Target, 4-carboxymuconolactone decarboxylase: MIEYPENYLTFQEMFPELIQAHEHAGTLARNVGPIDVKTGHLIQLAACVALRSEGGAHSHARRAIAAGASSEEIYHMIALLVDTVGFSTAAAAFSWMNDIIGTNL

Starting antibody Fv, numbered sequentially along each chain: VH: DVQLVESGGGLVQPGGSRKLSCAASGFDFREHAMHWVRQAPEKGLEWVAYINTASTQIYYADTVKGRFTISRDNPKNTLFLQMTSLRSEDTAMYYCARMYDHDFIDLYYVDVWGAGTTVTVSS VL: DIQLTQSPASLAVSLGQRVTISCRASESVRRFGLNYLQWYQQKPGQPPKLLIYAASHLQSGVPARFSGSGSGTDFSLNIHPVEEDDIAMYFCQQTLQLPLTFGGGTKLEIK

The predicted pose of the binder on its target:
């Protein structure tokens, strides 16, 4: 059985220029306005939580931390989402953030 | 298109100091964590240091901890390695290396290496 | 630290033959359904070049005669058919955790 991360990579290999353009658009979007890089990744992280995208949530959380977010800010983001996306979704996000907080990569 | 160019190497005596630079072009330097990796003559590769995009997470190999300092100037697209208390075993080709991060899965790896700059520590 | 052991240390093969290079990790480099294991090619006088990421995925621009396989602790790089341009040092690398570690390298020559 092929898991979602491997399917994503297979799709990228089939259509590399499309995925490259898509990721370039994400970089541009983070830089076209006044929202700083840290906050931009926290916003994208919250969107991934709402969509139940574990891989996207991991990636944006790690990059938010790389841009200066603290673990307290990550957990506060989850708390903000409880009323918006429901406790079950917030609890899943809490588990996903625990996967990456405290690692050195 | 993507390019990393190191400079600042050369011959230095033991106990001396050197600052290496790495000029980045063809990509958004602010979006990438960076590494220094070295290769001693006729030997393998050794990771040296890591710096994240905001300079808030910095890590060193035990072999250089306390002697080397990694830093970056994002407005100038430049990565640095300040080396002090140099020893003969620090003789190597020093590479800067870009970390690539995927948007939709939690996957990261070094995807681009610079051409390298040689530091030779000799009495 | 995660140690990577490559074998063989060197080999010489005829053009058109198959090469298999092994990389064994001292502990698993698999997490979140992915293997954090890369293969690099280093031609004489050049910096390393990424060939394979996540154990089995070809970097853009790398010829299809390169392939990677394996999971967890045991990985292989396969080259078939070997061409003259493939004379190089090959090494594996893990990015699951710091320190980043590399295999000792495998020198490929054409006889």
């Amino acid at each position: 059985m092929i898991e979602y991360p491997e399917n994503y990579l297979t799709f990228q290999e089939m259509f590399p220029e499309l995925i490259q353009a898509h990721e370039h658009a994400g970089t541009l979007a983070r830089n076209v306005g006044p929202i700083d890089v840290k906050t931009g990744h926290l916003i994208q992280l919250a969107a991934c939580v709402a969509l139940r995208s574990e891989g996207g949530a991991h990636s944006h959380a790690r990059r938010a931390i790389a841009a200066g977010a603290s673990s307290e800010e990550i957990y506060h983001m989850i708390a903000l989402l409880v009323d918006t996306v429901g406790f079950s979704t917030a609890a899943a996000a809490f588990s996903w953030m625990n996967d990456i907080i405290g690692t050195n990569l | 298109d993507v390019q990393l160019v190191e400079s600042g190497g050369g011959l230095v005596q033991p106990g001396g100091s050197r600052k290496l630079s790495c000029a980045a072009s063809g990509f958004d330097f602010r979006e990438h964590a960076m590494h220094w990796v070295r290769q001693a003559p006729e030997k393998g590769l050794e990771w040296v240091a890591y710096i994240n995009t905001a300079s808030t997470q910095i890590y060193y190999a035990d072999t250089v901890k306390g002697r080397f300092t990694i830093s970056r100037d994002n407005p100038k697209n430049t990565l640095f390695l300040q080396m002090t208390s140099l020893r003969s075993e620090d003789t190597a080709m020093y590479y800067c290396a870009r970390m690539y991060d995927h948007d939709f899965i939690d996957l990261y790896y070094v995807d681009v290496w610079g051409a390298g700059t040689t530091v030779t520590v000799s009495s | 630290d995660i140690q990577l052991t490559q074998s063989p240390a060197s080999l010489a093969v005829s053009l058109g033959q198959r090469v298999t290079i092994s990389c064994r990790a001292s502990e698993s480099v698999r997490r979140f359904g992915l293997n954090y294991l890369q293969w690099y090619q280093q031609k004489p006088g050049q910096p390393p070049k990424l060939l394979i990421y996540a154990a089995s995925h070809l970097q853009s621009g790398v010829p299809a005669r390169f392939s990677g396989s394996g999971s967890g602790t045991d990985f292989s790089l396969n080259i078939h058919p070997v061409e003259e341009d493939d004379i190089a040092m090959y090494f594996c690398q893990q990015t699951l955790q710091l320190p980043l570690t590399f295999g000792g390298g495998t020198k490929l020559e054409i006889k």

All structures and binding effects described here are computed, and none has been measured.

## Mutant 1: heavy R30E/A33S

Predicted affinity is higher with these swaps, and the mutant becomes the template. Heavy Arg30 hydrogen-bonds to target Asn31, whereas Glu30 packs against target Val37. Neighbouring heavy Glu31 now reaches Val37 too and hydrogen-bonds to target His41, while heavy Ser33 only grazes target Ala66. A better-seated CDR-H1 may explain the gain.

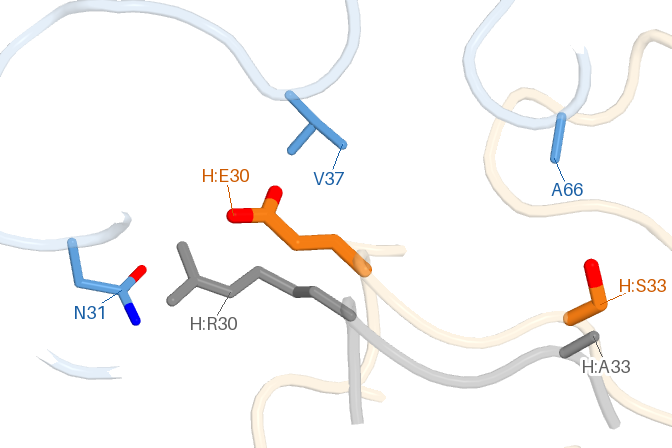
Heavy R30E/A33S near target Asn31, Val37 and Ala66, with old side chains gray, new ones orange and target residues blue. Here and below, any dashes link polar atoms that lie close in one sampled model; the text follows the consensus of the predictions, so the two can differ.

## Mutant 2: heavy D101G/L107E

Computed binding goes down sharply. In CDR-H3, Gly101 replaces the aspartate's packing on target Arg63 with a backbone hydrogen bond. Heavy Glu107 still lies against target Leu9, but puts a charge where two leucines met. That mismatch, a floppier loop, or both could be responsible.

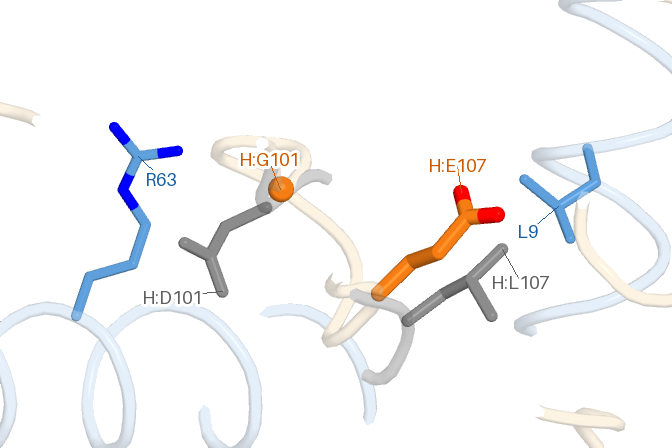
Heavy D101G/L107E with target Leu9 and Arg63.

## Mutant 3: heavy F104T, light G33P

This pair is inferior by the score. Heavy Phe104 packs against target Tyr8 and His22. Threonine keeps the backbone bond to target Gly56 and hydrogen-bonds to Tyr8, but misses His22. Light Pro33 gains packing on target Pro5, yet may constrain CDR-L1, since light Arg31 loses its bond to the target Asp99 backbone.

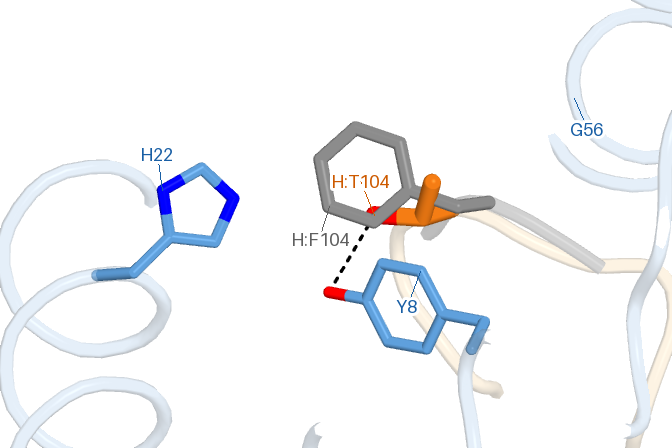
Heavy F104T with target Tyr8, His22 and Gly56.

## Mutant 4: light R31T/A54K

Predicted affinity is much lower. Light Arg31 reaches the target Asp99 backbone despite the nearby positive charge of target Arg62, while threonine holds no steady contact. Neither does light Lys54, where alanine brushed target Leu9. Heavy Leu107 also leaves Leu9, so the damage may extend to the hydrophobic packing.

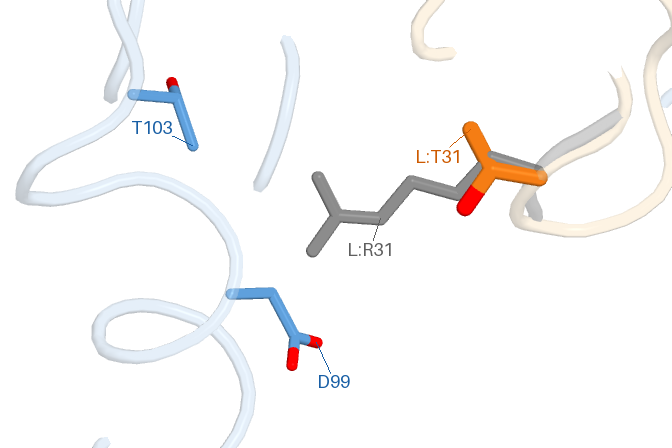
Light R31T with target Asp99 and Thr103.

## Mutant 5: heavy D28E, light F32N

Here computed binding goes down. Heavy Glu28 rests on target Thr27, giving up the aspartate's hydrogen bond to target Asn31. Light Phe32 covers target His58 and Asp99, which the small, polar asparagine hardly reaches. Losing that aromatic surface is a plausible cost, though heavy Glu31 also slips off target Val37 and His41.

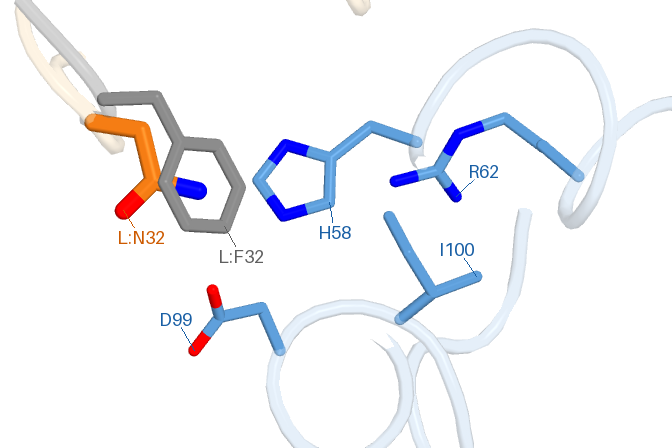
Light F32N with target His58, Arg62, Asp99 and Ile100.

## Mutant 6: heavy E31Y/D106P

The mutant is level by the score, so the template stays. Heavy Tyr31 keeps the packing on target Arg30 and Val37, without the glutamate's salt bridge to Arg30 or hydrogen bond to His41. Heavy Pro106 packs on target Gly55 and His58 but drops the aspartate's salt bridge to target Arg62. Heavy Asp101 takes over that bridge, perhaps compensating.

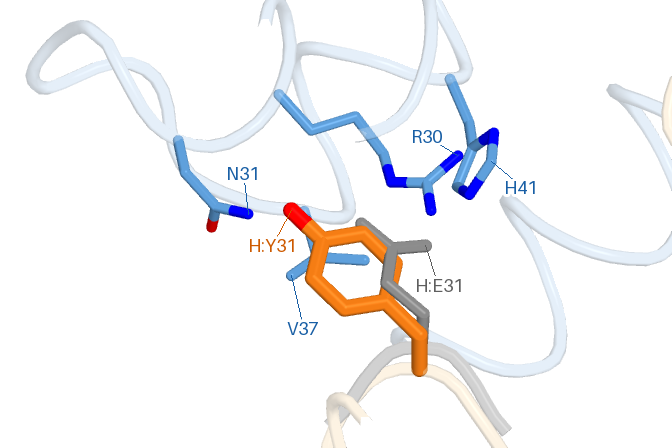
Heavy E31Y with target Arg30, Asn31, Val37 and His41.

## Mutant 7: light G33D/T95S

Computed binding goes up, and both swaps enter the template. Light Gly33 only skims target Glu3 and Glu6, whereas aspartate packs on target Pro5, and light His57 gains packing on Glu6. Position 95 stays marginal to target Leu105. The added packing may help, although proline also reached Pro5 in a mutant that fared worse.

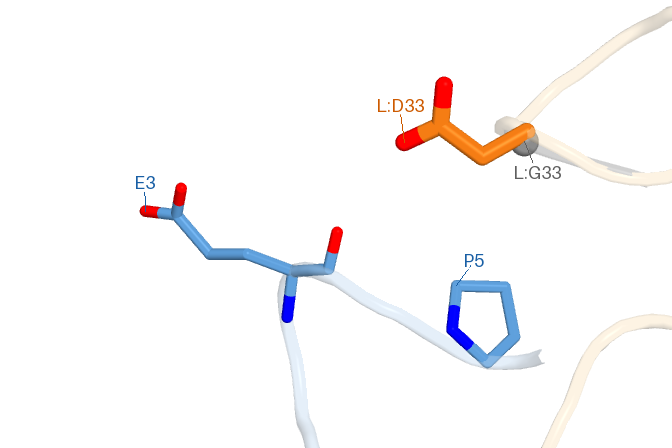
Light G33D with target Glu3 and Pro5.

## Mutant 8: light R31Y/S60N

Predicted affinity is lower. Light Tyr31 preserves the hydrogen bond to the target Asp99 backbone and removes the like-charge pairing with target Arg62. Light residue 60 remains peripheral, near target Gln20. Heavy Asp106 loses some packing on Arg62, but the contacts do not really explain the decline.

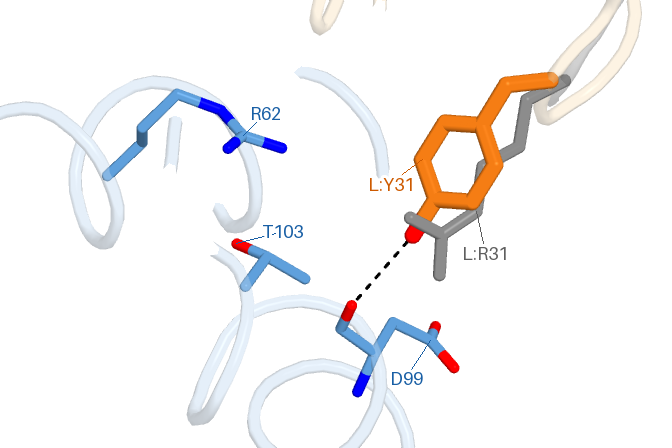
Light R31Y with target Arg62, Asp99 and Thr103.

## Mutant 9: heavy F104I, light L58Q

Computed binding holds steady, and neither swap is kept. Heavy Ile104 retains target Tyr8 and the Gly56 backbone bond while losing His22. Light Gln58, like the leucine, scarcely meets target Glu13. Since threonine also missed His22, hydrophobic character at heavy 104 may matter more than that particular contact.

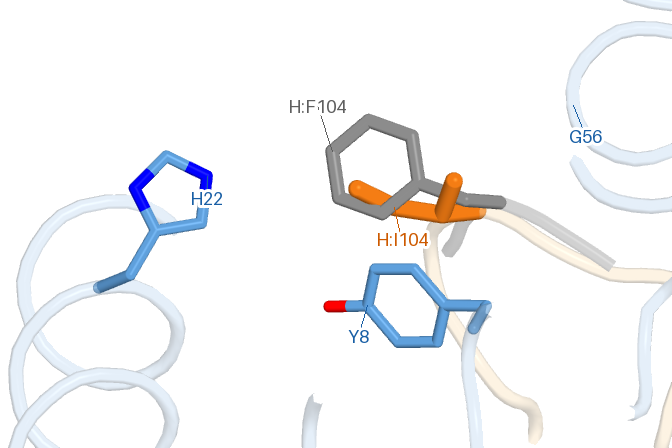
Heavy F104I with target Tyr8, His22 and Gly56.

## Mutant 10: heavy E31T/T56V

The result is inferior by the score. Heavy Thr31 still touches target Arg30, but loses the salt bridge, the His41 hydrogen bond and the Val37 packing. Heavy Val56 stays at the fringe, near target Ile65, Ala66 and Gly68. Tyrosine at heavy 31 kept Val37 and was tolerated, so reach may count for more than charge.

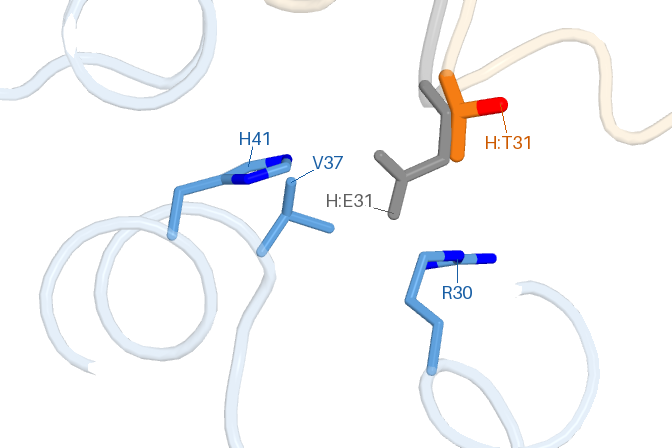
Heavy E31T with target Arg30, Val37 and His41.

## Mutant 11: heavy D106R, light D33V

Computed binding goes down steeply. The complex cannot be modelled reliably, so the new contacts are unknown. In the template, heavy Asp106 packs on target His58 and pairs with target Arg62, while light Asp33 rests on target Pro5. Because proline was tolerated at heavy 106, repulsion or crowding by arginine seems likelier than simple loss of the bridge. The valine may contribute too.

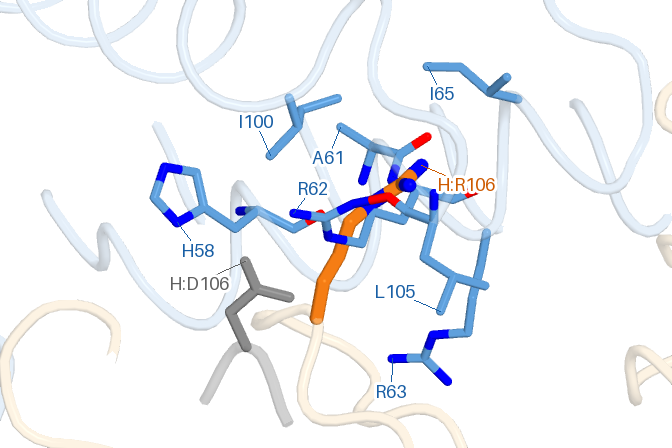
Heavy D106R laid onto the template's pose, with target His58, Arg62 and Arg63 among the surrounding residues.

## Mutant 12: heavy N52S/I58K

This mutant is superior by the score and takes over as the template. In the previous template, heavy Asn52 only packs on target Ala66; serine also hydrogen-bonds to its backbone, and heavy Thr56 settles onto target Gly68. Heavy residue 58 makes no steady contact before or after. The smaller serine may let CDR-H2 sit closer.

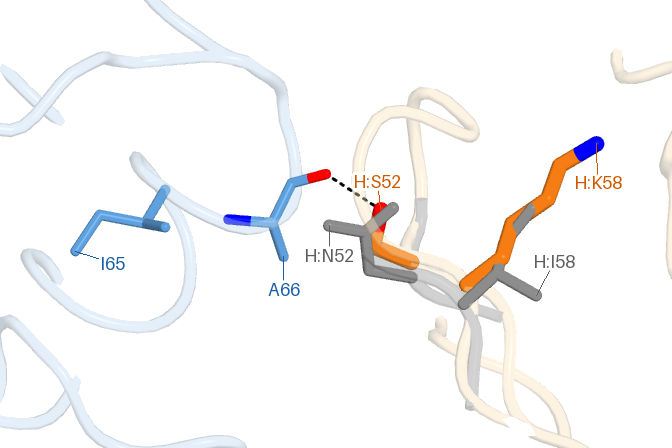
Heavy N52S/I58K with target Ile65 and Ala66.

## Mutant 13: heavy S52Y/H102N

With this pair, predicted affinity is lower. Heavy Tyr52 packs on target Ile65 and Ala66, but hydrogen-bonds to the backbone of target Asn104 instead of Ala66. Heavy Thr56 leaves Gly68 and light Leu98 loses its own bond to Asn104, suggesting crowding. Heavy Asn102 keeps the backbone bond to target Ser59, loses the one to Arg63 and gains packing on Tyr8.

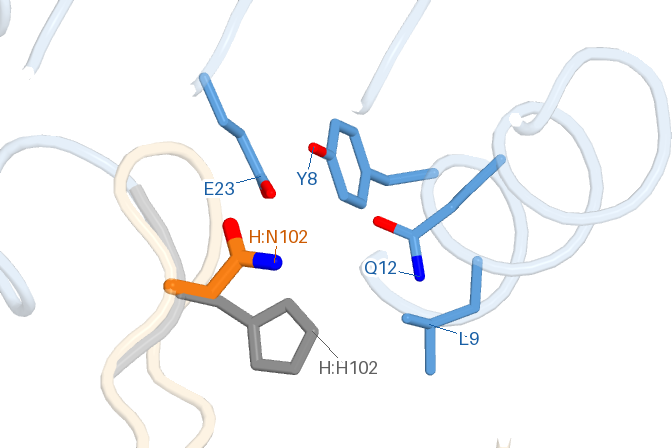
Heavy H102N with target Tyr8, Leu9, Gln12 and Glu23.

## Mutant 14: heavy Y50M/D101N

Predicted affinity is essentially unchanged, and the template stands. Heavy Met50 packs on target Leu105, which the tyrosine only brushes. Heavy Asn101 lies against target Arg63 just as aspartate does, suggesting that shape matters more than charge here.

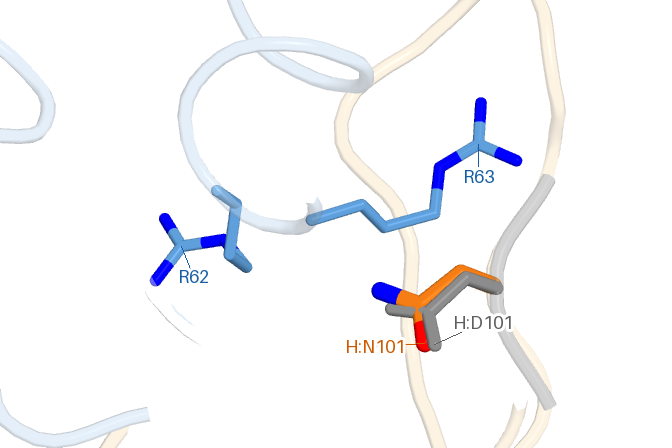
Heavy D101N with target Arg62 and Arg63.

## Mutant 15: heavy E30F, light Y53R

The score is about the same, so these swaps are left behind. Heavy Phe30 extends the packing from target Val37 to Thr27 and Asn31, but heavy Asp28 loses its Asn31 bond. In the light framework, Arg53 trades the tyrosine's packing on target Leu9 for a hydrogen bond to Gln12 and a salt bridge to Glu13. Gains and losses may cancel.

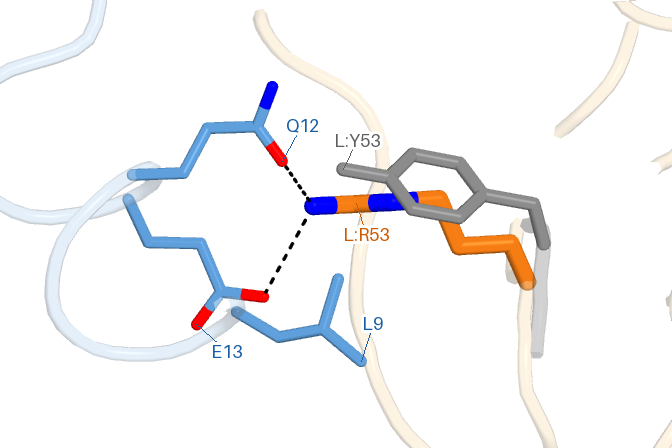
Light Y53R with target Leu9, Gln12 and Glu13.

## Mutant 16: heavy D101Y/F104E

Computed binding goes down by a wide margin. Heavy Tyr101 still packs on target Arg63. Heavy Glu104 keeps target Tyr8 and Gly56 and hydrogen-bonds to His22, where phenylalanine packed. The contacts look nearly intact, but burying a carboxylate is probably costly, and the bulky tyrosine may strain the loop.

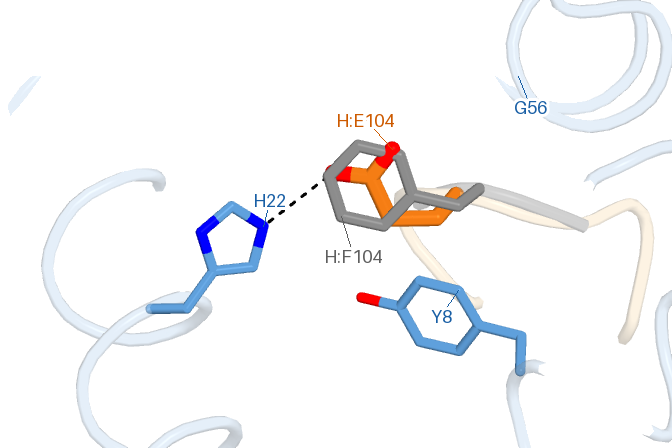
Heavy F104E with target Tyr8, His22 and Gly56.

## What the target wants

The best design is mutant 12, carrying heavy R30E/A33S/N52S/I58K and light G33D/T95S. Its interface is modelled confidently, and its predicted affinity is far higher than the starting antibody's.

Final sequence: VH: DVQLVESGGGLVQPGGSRKLSCAASGFDFEEHSMHWVRQAPEKGLEWVAYISTASTQKYYADTVKGRFTISRDNPKNTLFLQMTSLRSEDTAMYYCARMYDHDFIDLYYVDVWGAGTTVTVSS VL: DIQLTQSPASLAVSLGQRVTISCRASESVRRFDLNYLQWYQQKPGQPPKLLIYAASHLQSGVPARFSGSGSGTDFSLNIHPVEEDDIAMYFCQQSLQLPLTFGGGTKLEIK

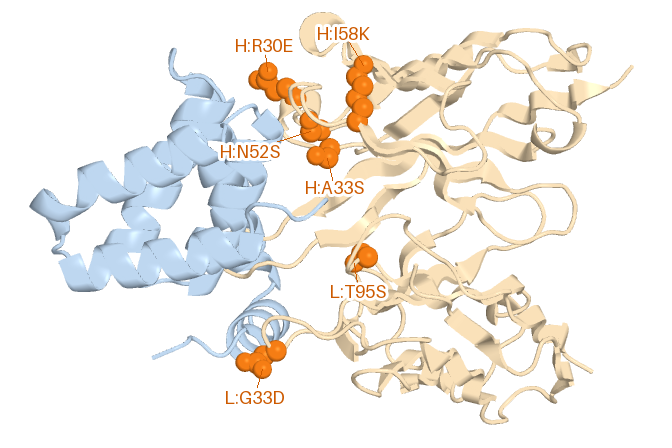
The final complex, with the target pale blue, the binder pale orange and side chains changed from the start as orange spheres.

Every swap came paired, so preferences at single positions are inferences. CDR-H3 carries the core of the interface. The predictions favor hydrophobic side chains at heavy 104, 105 and 107 against target Pro5, Tyr8 and Leu9. They also favor aspartate or asparagine at heavy 101, with heavy Asp103 and Asp106 facing target Arg63 and Arg62, although the latter bridge appears replaceable.

Around that core, they favor glutamate or phenylalanine at heavy 30 and a long side chain at heavy 31, both reaching target Val37, plus a small hydrogen-bonding residue at heavy 52 against the target Ala66 backbone. On the light chain, they favor Arg31 and Phe32 by target Asp99, and Asp33 on target Pro5.

The predictions argue against acids at heavy 104 or 107, arginine at heavy 106, glycine or tyrosine at heavy 101, a bulky ring at heavy 52, and small polar residues at light 31 or 32.